A tryptophan, flanked by an asparagine and a tyrosine, marks a binding site built mostly of strands on the target, a DUF4912 domain-containing protein from Clostridium.

Target sequence, possibly one domain of the protein: MNSTKSKIVLMVQSARRVYCYFSVSPLFIKEFSDKHGEALWNGSKPVLKVYELHGNEENEIESIFIDTFADNWYIDLNKDAIDILVKLKRLLPDNTYIDVATSNKVTTPRMVESQDTSVYYKDIKE

Starting minibinder, 92 residues: SRRERRRRRRRYLRPNLGNGPELLNSPEVLALETDEELDAFFDQLEREHPELFGGEDFDDFASQLSDEQFEDLRDFFRQAHRERRRRARERQ

Structure prediction before any mutation:
Amino acid sequence: MNSTKSKIVLMVQSARRVYCYFSVSPLFIKEFSDKHGEALWNGSKPVLKVYELHGNEENEIESIFIDTFADNWYIDLNKDAIDILVKLKRLLPDNTYIDVATSNKVTTPRMVESQDTSVYYKDIKE
Amino acid sequence: SRRERRRRRRRYLRPNLGNGPELLNSPEVLALETDEELDAFFDQLEREHPELFGGEDFDDFASQLSDEQFEDLRDFFRQAHRERRRRARERQ
């Protein structure tokens, strides 16, 4: 594993579920701990923040506290056909966030009912 | 075959095992030394507990991955396993 850079990779499973896998670089942890102390890192909590994208704007739509040792997560979404990215962050004991990694962007497909497919498919472009 | 490709890939899309890595840090899993042993463990887990690996949604997901996406995912999880083993040895 490349230990110099934290990463998060985002993939679409379905219209309303995405999957990500991620790691925090040991170098990032060491540099943070050297500058701010190990206690601050050890007291921090991992968070996945999901952003819906609109042009140049990112709108947070979910914030998920995950298990400290998790390295992957399935994320359920409330709607389909959206552009999103996910950021891995740490919530520090002073209630501020630090950025660890930002994922690639994905576009989830539209959920299509079979009986409506032929008609709606031609009209879904607005 | 499509069935074999789907099966080979599903083990790396692993179900969210309670959204935590407790299984992955268990003594049973940490004892697995090679990529082949790790693969065999999850193959057996899938056979014994298919409910943990999802149904048609996981099959579709596995079939949709490009070769590059699959290789990156496989390599990521193999390396993550080696790192968990290294950390466990350091605590002894």

Every structure and binding outcome here comes from computation, with no experiment behind it. Each variant mutates the parent, meaning the best binder so far, and its mutations carry forward only if it becomes the new parent.

## Variant 1

Problem: Binder Q79, in helix 5, only grazes target M1. What does Q79→E do?

Solution: Predicted affinity is essentially unchanged, and the parent stays. E79 brushes target S3, probably too peripheral a position for the added charge to matter.

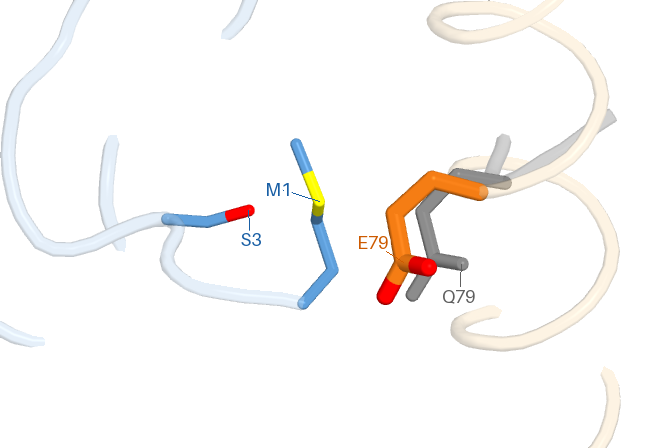
Q79→E near target M1 and S3, with the old side chain gray, the new one orange and target residues blue. Throughout, dashed lines are the polar contacts of just the one model drawn; the text follows the consensus of the predictions, so the two can differ.

## Variant 2

Problem: Binder Y12 skims target Y19, while binder F61 rests against target M11, V12, Q13 and Y19. How do Y12→W and F61→L fare?

Solution: The pair comes out behind in the prediction. W12 finds no lasting contact, and L61 meets target Q13, Y19 and Y74. Leaving target M11 and V12 may cost more than binder D57 gains at target Q13 and R17, though neither mutation is tested alone.

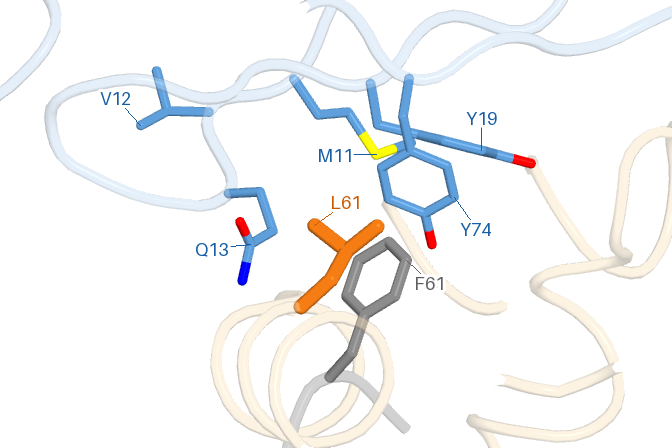
F61→L among target M11, V12, Q13, Y19 and Y74.

## Variant 3

Problem: Binder L65 touches target M11 from a loop, and binder F76, in helix 5, spans target K7, Y21, F22, S23 and D71. What follows from L65→M with F76→L?

Solution: Predicted affinity falls sharply. M65 still meets target M11, but L76 keeps only target Y21, and the binder shifts. Leucine probably cannot cover the surface that a flat ring does, although M65 may share the blame.

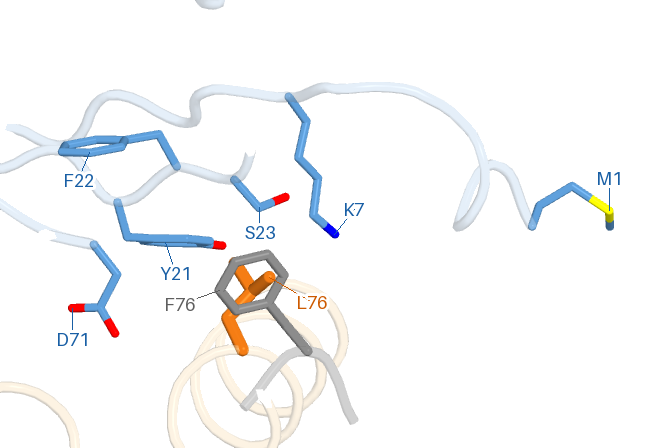
F76→L beside target K7, Y21, F22, S23 and D71.

## Variant 4

Problem: Binder F61, in helix 4, covers target V12, Q13 and Y19 and shares target M11 with binder L65. What happens with F61→D and L65→M?

Solution: This variant comes out far behind in the prediction, with no reliable placement on the target. A plausible cause is the cost of burying charged aspartate against a largely nonpolar patch, but the methionine's effect cannot be separated.

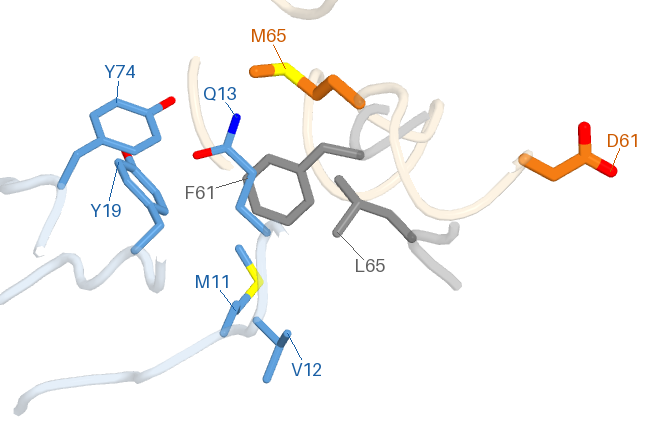
F61→D and L65→M overlaid on the parent's pose, with target M11, V12, Q13, Y19 and Y74.

## Variant 5

Problem: The ring of binder F76 lies against target K7, Y21, F22, S23 and D71. How does F76→H compare?

Solution: Predicted affinity rises, making this the new parent. H76 retains target Y21, F22 and D71 and hydrogen-bonds to the backbone of that aspartate. Nearby, binder D72 gains a salt bridge to target K7 and a hydrogen bond to target Y21. Histidine seems to suit this partly polar spot by combining a compact ring with hydrogen-bonding nitrogens.

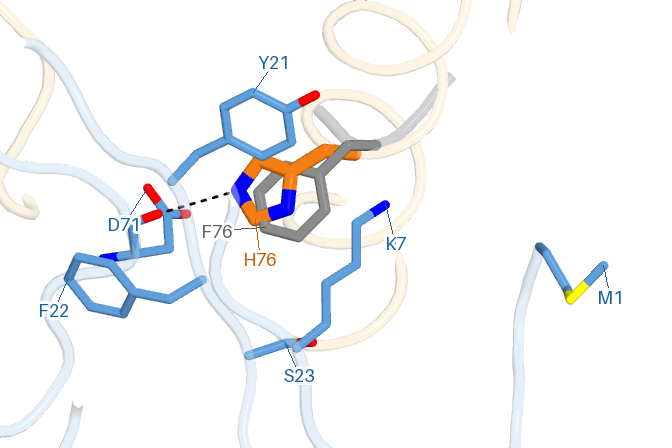
F76→H with target K7, Y21, F22, S23 and D71.

## Variant 6

Problem: Binder D57, in helix 4, just reaches target Q13. Does removing its charge with D57→N matter?

Solution: The variant comes out about level in the prediction, so the parent stands. N57 grazes target Q13 and S14, and binder R14 picks up target Y74. Such light contact apparently accepts either acid or amide.

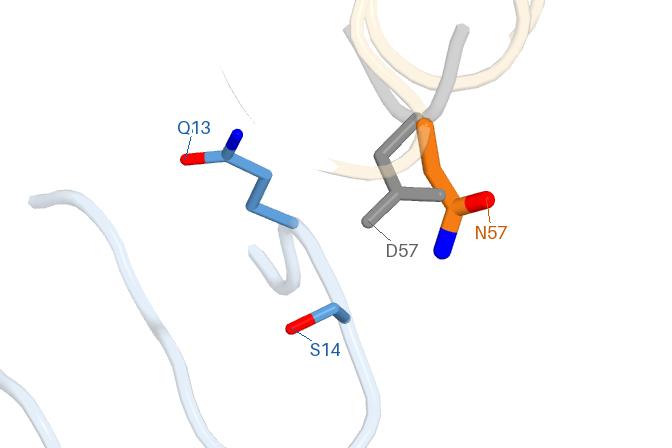
D57→N near target Q13 and S14, with the parent overlaid on the new pose.

## Variant 7

Problem: Binder F61 now contacts target M11, Q13, Y19 and Y74, and binder L65 leans on target M11. What comes of F61→M with L65→I?

Solution: Together they come out ahead in the prediction, and both carry forward. M61 holds target M11, Q13 and Y19, while I65 stays on target M11. Flexible methionine and branched isoleucine may fit this nonpolar patch more closely, though the contacts alone do not explain the gain.

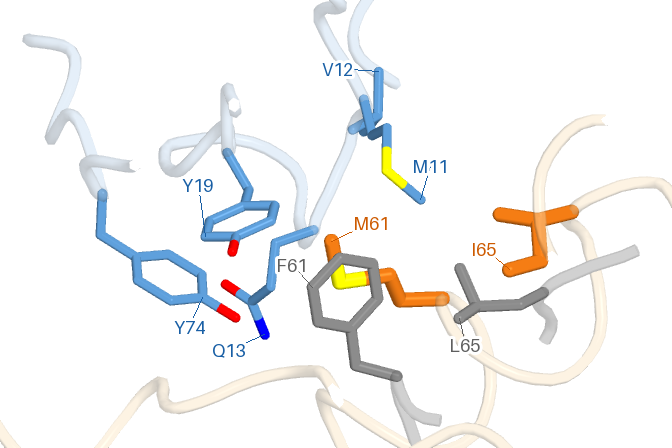
F61→M and L65→I around target M11, V12, Q13, Y19 and Y74.

## Variant 8

Problem: Binder R9, in helix 1, and R78, in helix 5, have no persistent target contact. What do R9→Y and R78→Y change?

Solution: Predicted affinity rises, and this becomes the parent. Y9 and binder L73 settle against target M11, while binder M61 leaves target M11 and Y19. Y78 stays off the interface. An aromatic ring covering the target's methionine is the likelier cause, but the pairing leaves that unproven.

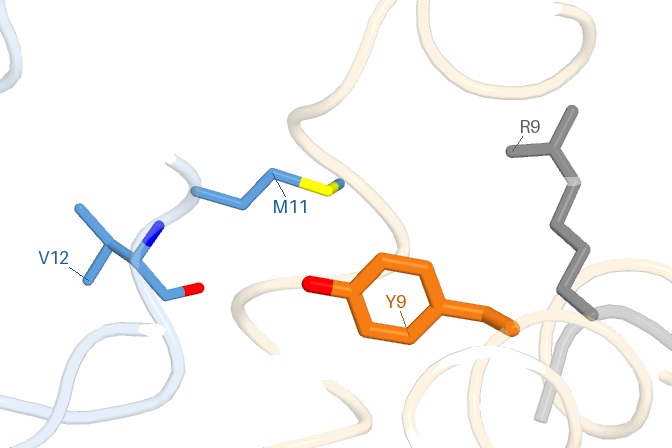
R9→Y beside target M11 and V12.

## Variant 9

Problem: Binder P15, in a loop, makes a backbone hydrogen bond to target R17, and binder M61 sits against target V12 and Q13. Where do P15→A and M61→T lead?

Solution: They lead to a large fall in predicted affinity. A15 loses contact and the binder shifts, although T61 touches target Q13 and hydrogen-bonds to the backbone of target V12. Losing proline's rigidity, methionine's nonpolar reach or both could be responsible.

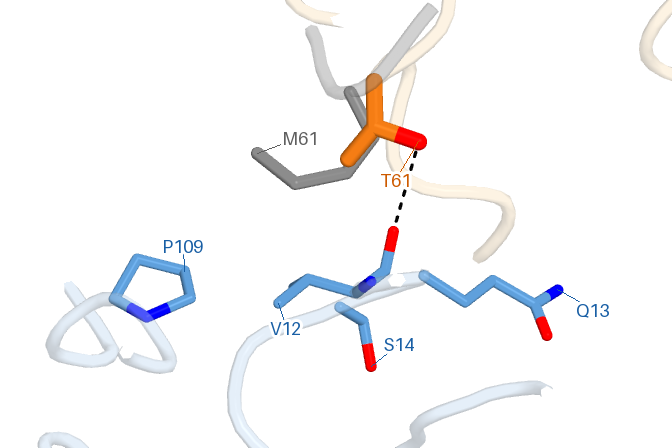
M61→T with target V12, Q13, S14 and P109.

## Variant 10

Problem: Binder N19 lies against target W73 and Y74, hydrogen-bonding to the latter's backbone. Binder L73 covers target M11 and Y21, with a backbone hydrogen bond to that tyrosine. How do N19→H and L73→E fare?

Solution: The prediction puts them far behind, without a dependable bound arrangement. Glutamate brings charge to a nonpolar contact, and histidine may not reproduce asparagine's geometry; either could be enough.

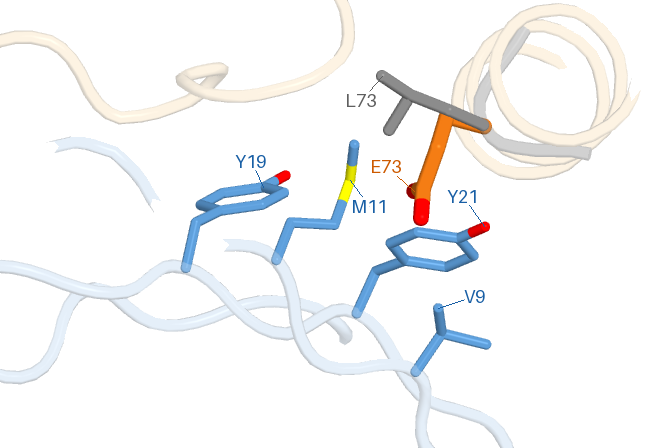
L73→E overlaid on the parent's pose, with target V9, M11, Y19 and Y21.

## Variant 11

Problem: Again, binder N19 meets target W73 and Y74, and binder L73 meets target M11 and Y21. What about N19→Q with L73→R?

Solution: Predicted affinity falls steeply. Q19 makes no stable contact. R73 keeps target Y21 and hydrogen-bonds to target Y19, but both it and binder I65 lose target M11. The longer amide may misfit the loop, while arginine may disturb the nonpolar cluster.

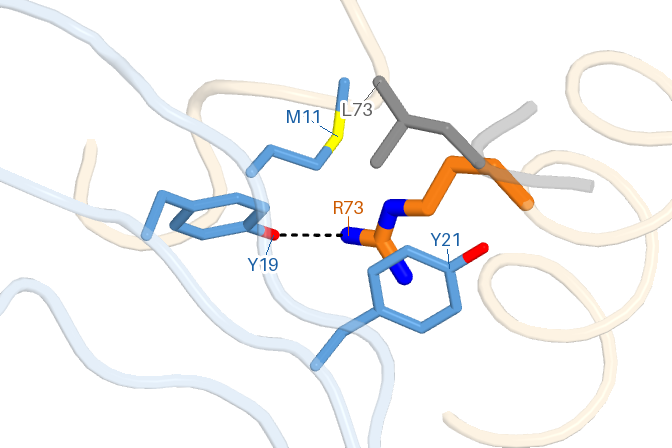
L73→R among target M11, Y19 and Y21.

## Variant 12

Problem: Binder G20 brushes target D67 and W73, while binder H76 contacts target Y21 and hydrogen-bonds to the backbone of target D71. What results from G20→Q and H76→N?

Solution: The variant lands far behind in the prediction, and its position on the target is uncertain. Asparagine can hydrogen-bond but lacks a ring, and the loop may need glycine's backbone freedom.

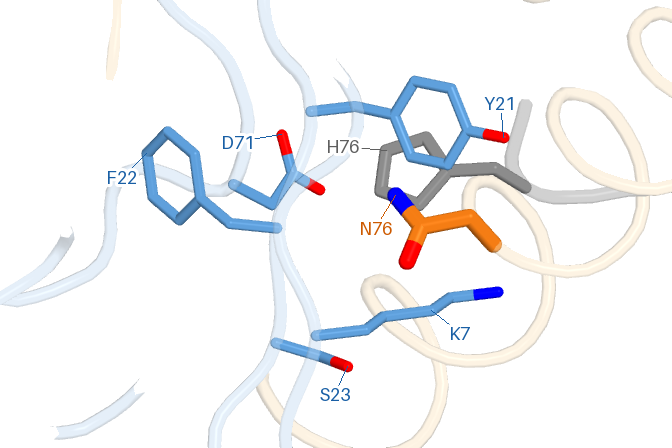
H76→N near target K7, Y21, F22, S23 and D71.

## Variant 13

Problem: Binder G20 skims target D67 and W73. Binder D72 pairs with target K7 and hydrogen-bonds to target Y21. How do G20→N and D72→Y compare?

Solution: Predicted affinity falls a long way, and no trustworthy pose emerges. Tyrosine is bulky and cannot supply the salt bridge, a likely cost, though replacing glycine may also contribute.

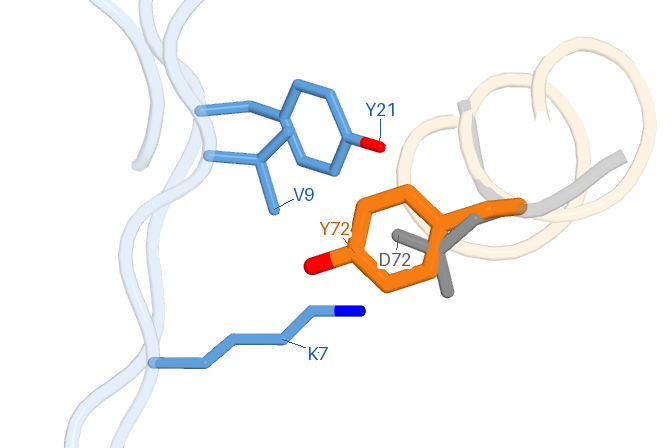
D72→Y overlaid on the parent's pose, with target K7, V9 and Y21.

## Variant 14

Problem: In helix 5, binder Q69 lightly touches target V9, M11 and Y21, and binder D72 engages target K7 and Y21. What do Q69→W and D72→T do?

Solution: They come out far behind in the prediction, with no convincing placement. Threonine removes the charge facing the target's lysine, and tryptophan may crowd the neighbouring strands.

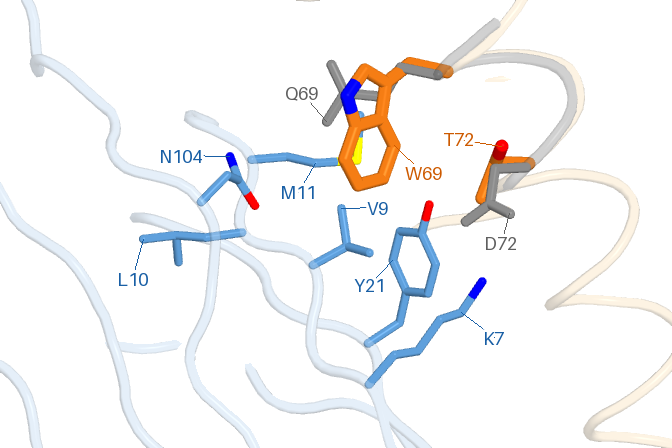
Q69→W and D72→T overlaid on the parent's pose, with target K7, V9, M11 and Y21.

## Variant 15

Problem: Binder L13 rests on target Y19 and makes a backbone hydrogen bond to target Y74; binder I65 touches target M11. What happens with L13→I and the reversion I65→L?

Solution: Predicted affinity falls. Both residues keep their partners, so the contacts offer no explanation. Because leucine and isoleucine differ only in branching, fine shape or backbone preference may matter at either position.

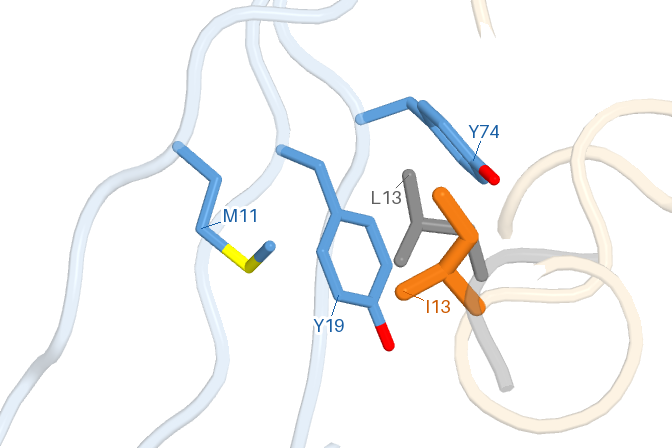
L13→I beside target M11, Y19 and Y74.

## Variant 16

Problem: Binder D57 now sits against target S14, and binder Q69 grazes target V9, M11 and Y21. How does adding positive charge through D57→K and Q69→R turn out?

Solution: The parent stays, as this variant comes out behind in the prediction. R69 presses on target V9 and M11, but K57 only brushes target Q13, the pose moves, and binder L73 loses target M11. Arginine may be displacing a better nonpolar partner.

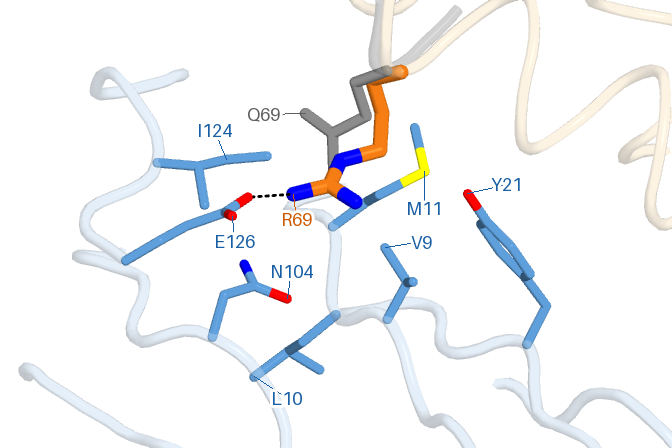
Q69→R near target V9, M11 and Y21.

## Variant 17

Problem: Binder N19 holds target W73 and Y74, while binder D72 engages target K7 and Y21. What follows from N19→A with D72→Q?

Solution: The fall in predicted affinity is large. A19 loses contact, Q72 merely grazes target Y21, and binder L73 loses target M11 and its hydrogen bond to target Y21. Removing polar anchors at separate places probably explains it, in unknown proportions.

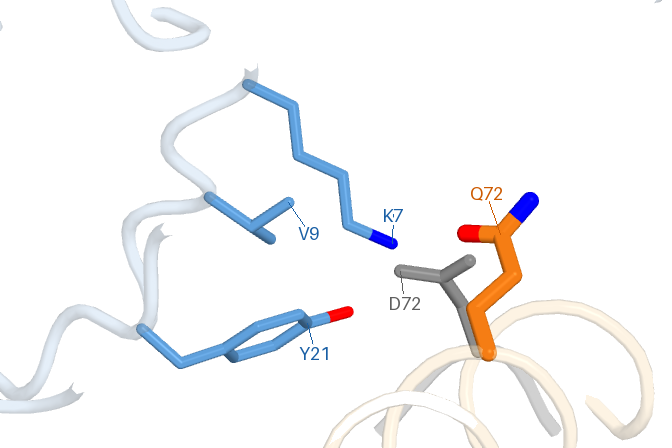
D72→Q with target K7, V9 and Y21.

## Variant 18

Problem: Binder H76 lies against target Y21 and D71, hydrogen-bonding to the latter's backbone. What does H76→Y change?

Solution: It comes out behind in the prediction. Y76 keeps those interactions and adds hydrogen bonds to target D71 and N72, so the contacts do not account for the loss. The larger ring may simply fit less comfortably.

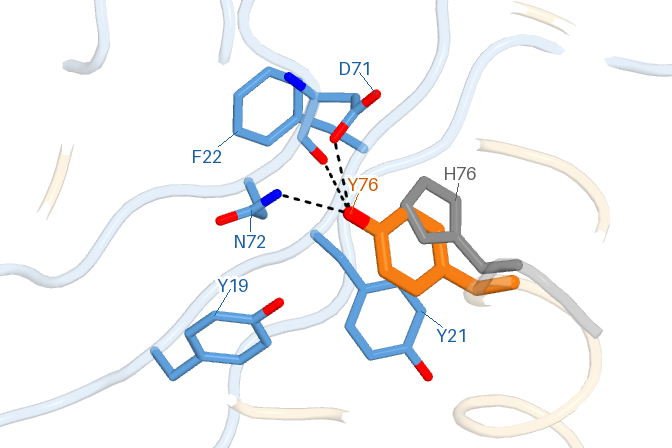
H76→Y among target Y21, D71 and N72.

## Variant 19

Problem: Binder R84, in helix 5, forms a salt bridge with target D71. How does R84→S fare?

Solution: Predicted affinity falls. S84 has no lasting contact, and the binder shifts. Binder R14 trades target N72 for a salt bridge to target D71, while binder L73 loses target M11. The long, charged arginine at position 84 probably helps hold helix 5 in place.

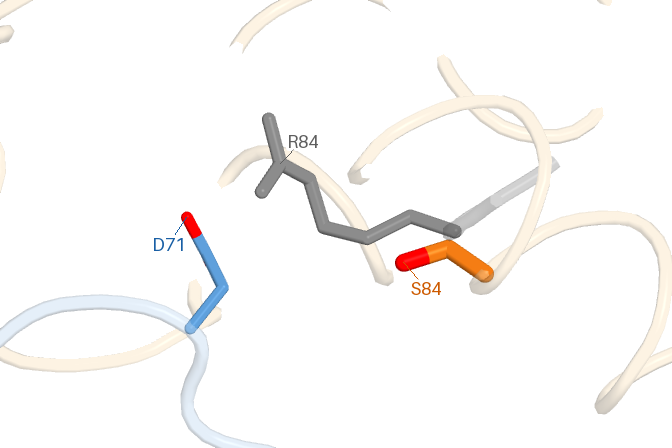
R84→S beside target D71.

## What the target wants

The best design is variant 8, which carries R9→Y, F61→M, L65→I, F76→H and R78→Y. It comes out far ahead of the start in the prediction, with a confidently modelled interface.

Final sequence: SRRERRRRYRRYLRPNLGNGPELLNSPEVLALETDEELDAFFDQLEREHPELFGGEDFDDMASQISDEQFEDLRDHFYQAHRERRRRARERQ

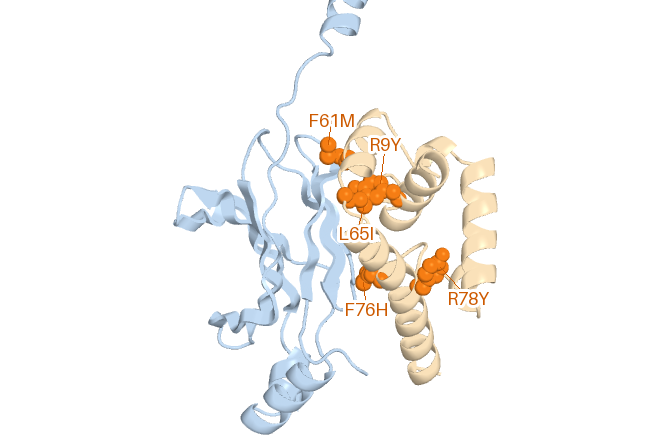
The final complex, with the target pale blue, the binder pale orange and the mutated side chains as orange spheres.

The predictions favor nonpolar cover for target M11, supplied by binder Y9, I65 and L73, with binder M61 on target V12 and Q13 and binder L13 on target Y19. Around this patch they favor well-matched polar groups: binder D72 facing target K7 and Y21, a compact hydrogen-bonding ring at binder H76, and binder R84 paired with target D71. In the binder's loop, they favor keeping P15 by target R17, and N19 and G20 by target W73.

They disfavor charged or short polar side chains at binder position 61, charge at 73, loss of the acid at 72 or the arginine at 84, and a ringless or larger side chain at 76. Only the preferences for H76 over phenylalanine and tyrosine, and for R84 over serine, rest on single mutations; the others are inferred from pairs. Throughout, the predictions favor a fit that preserves these anchors over extra contacts for their own sake.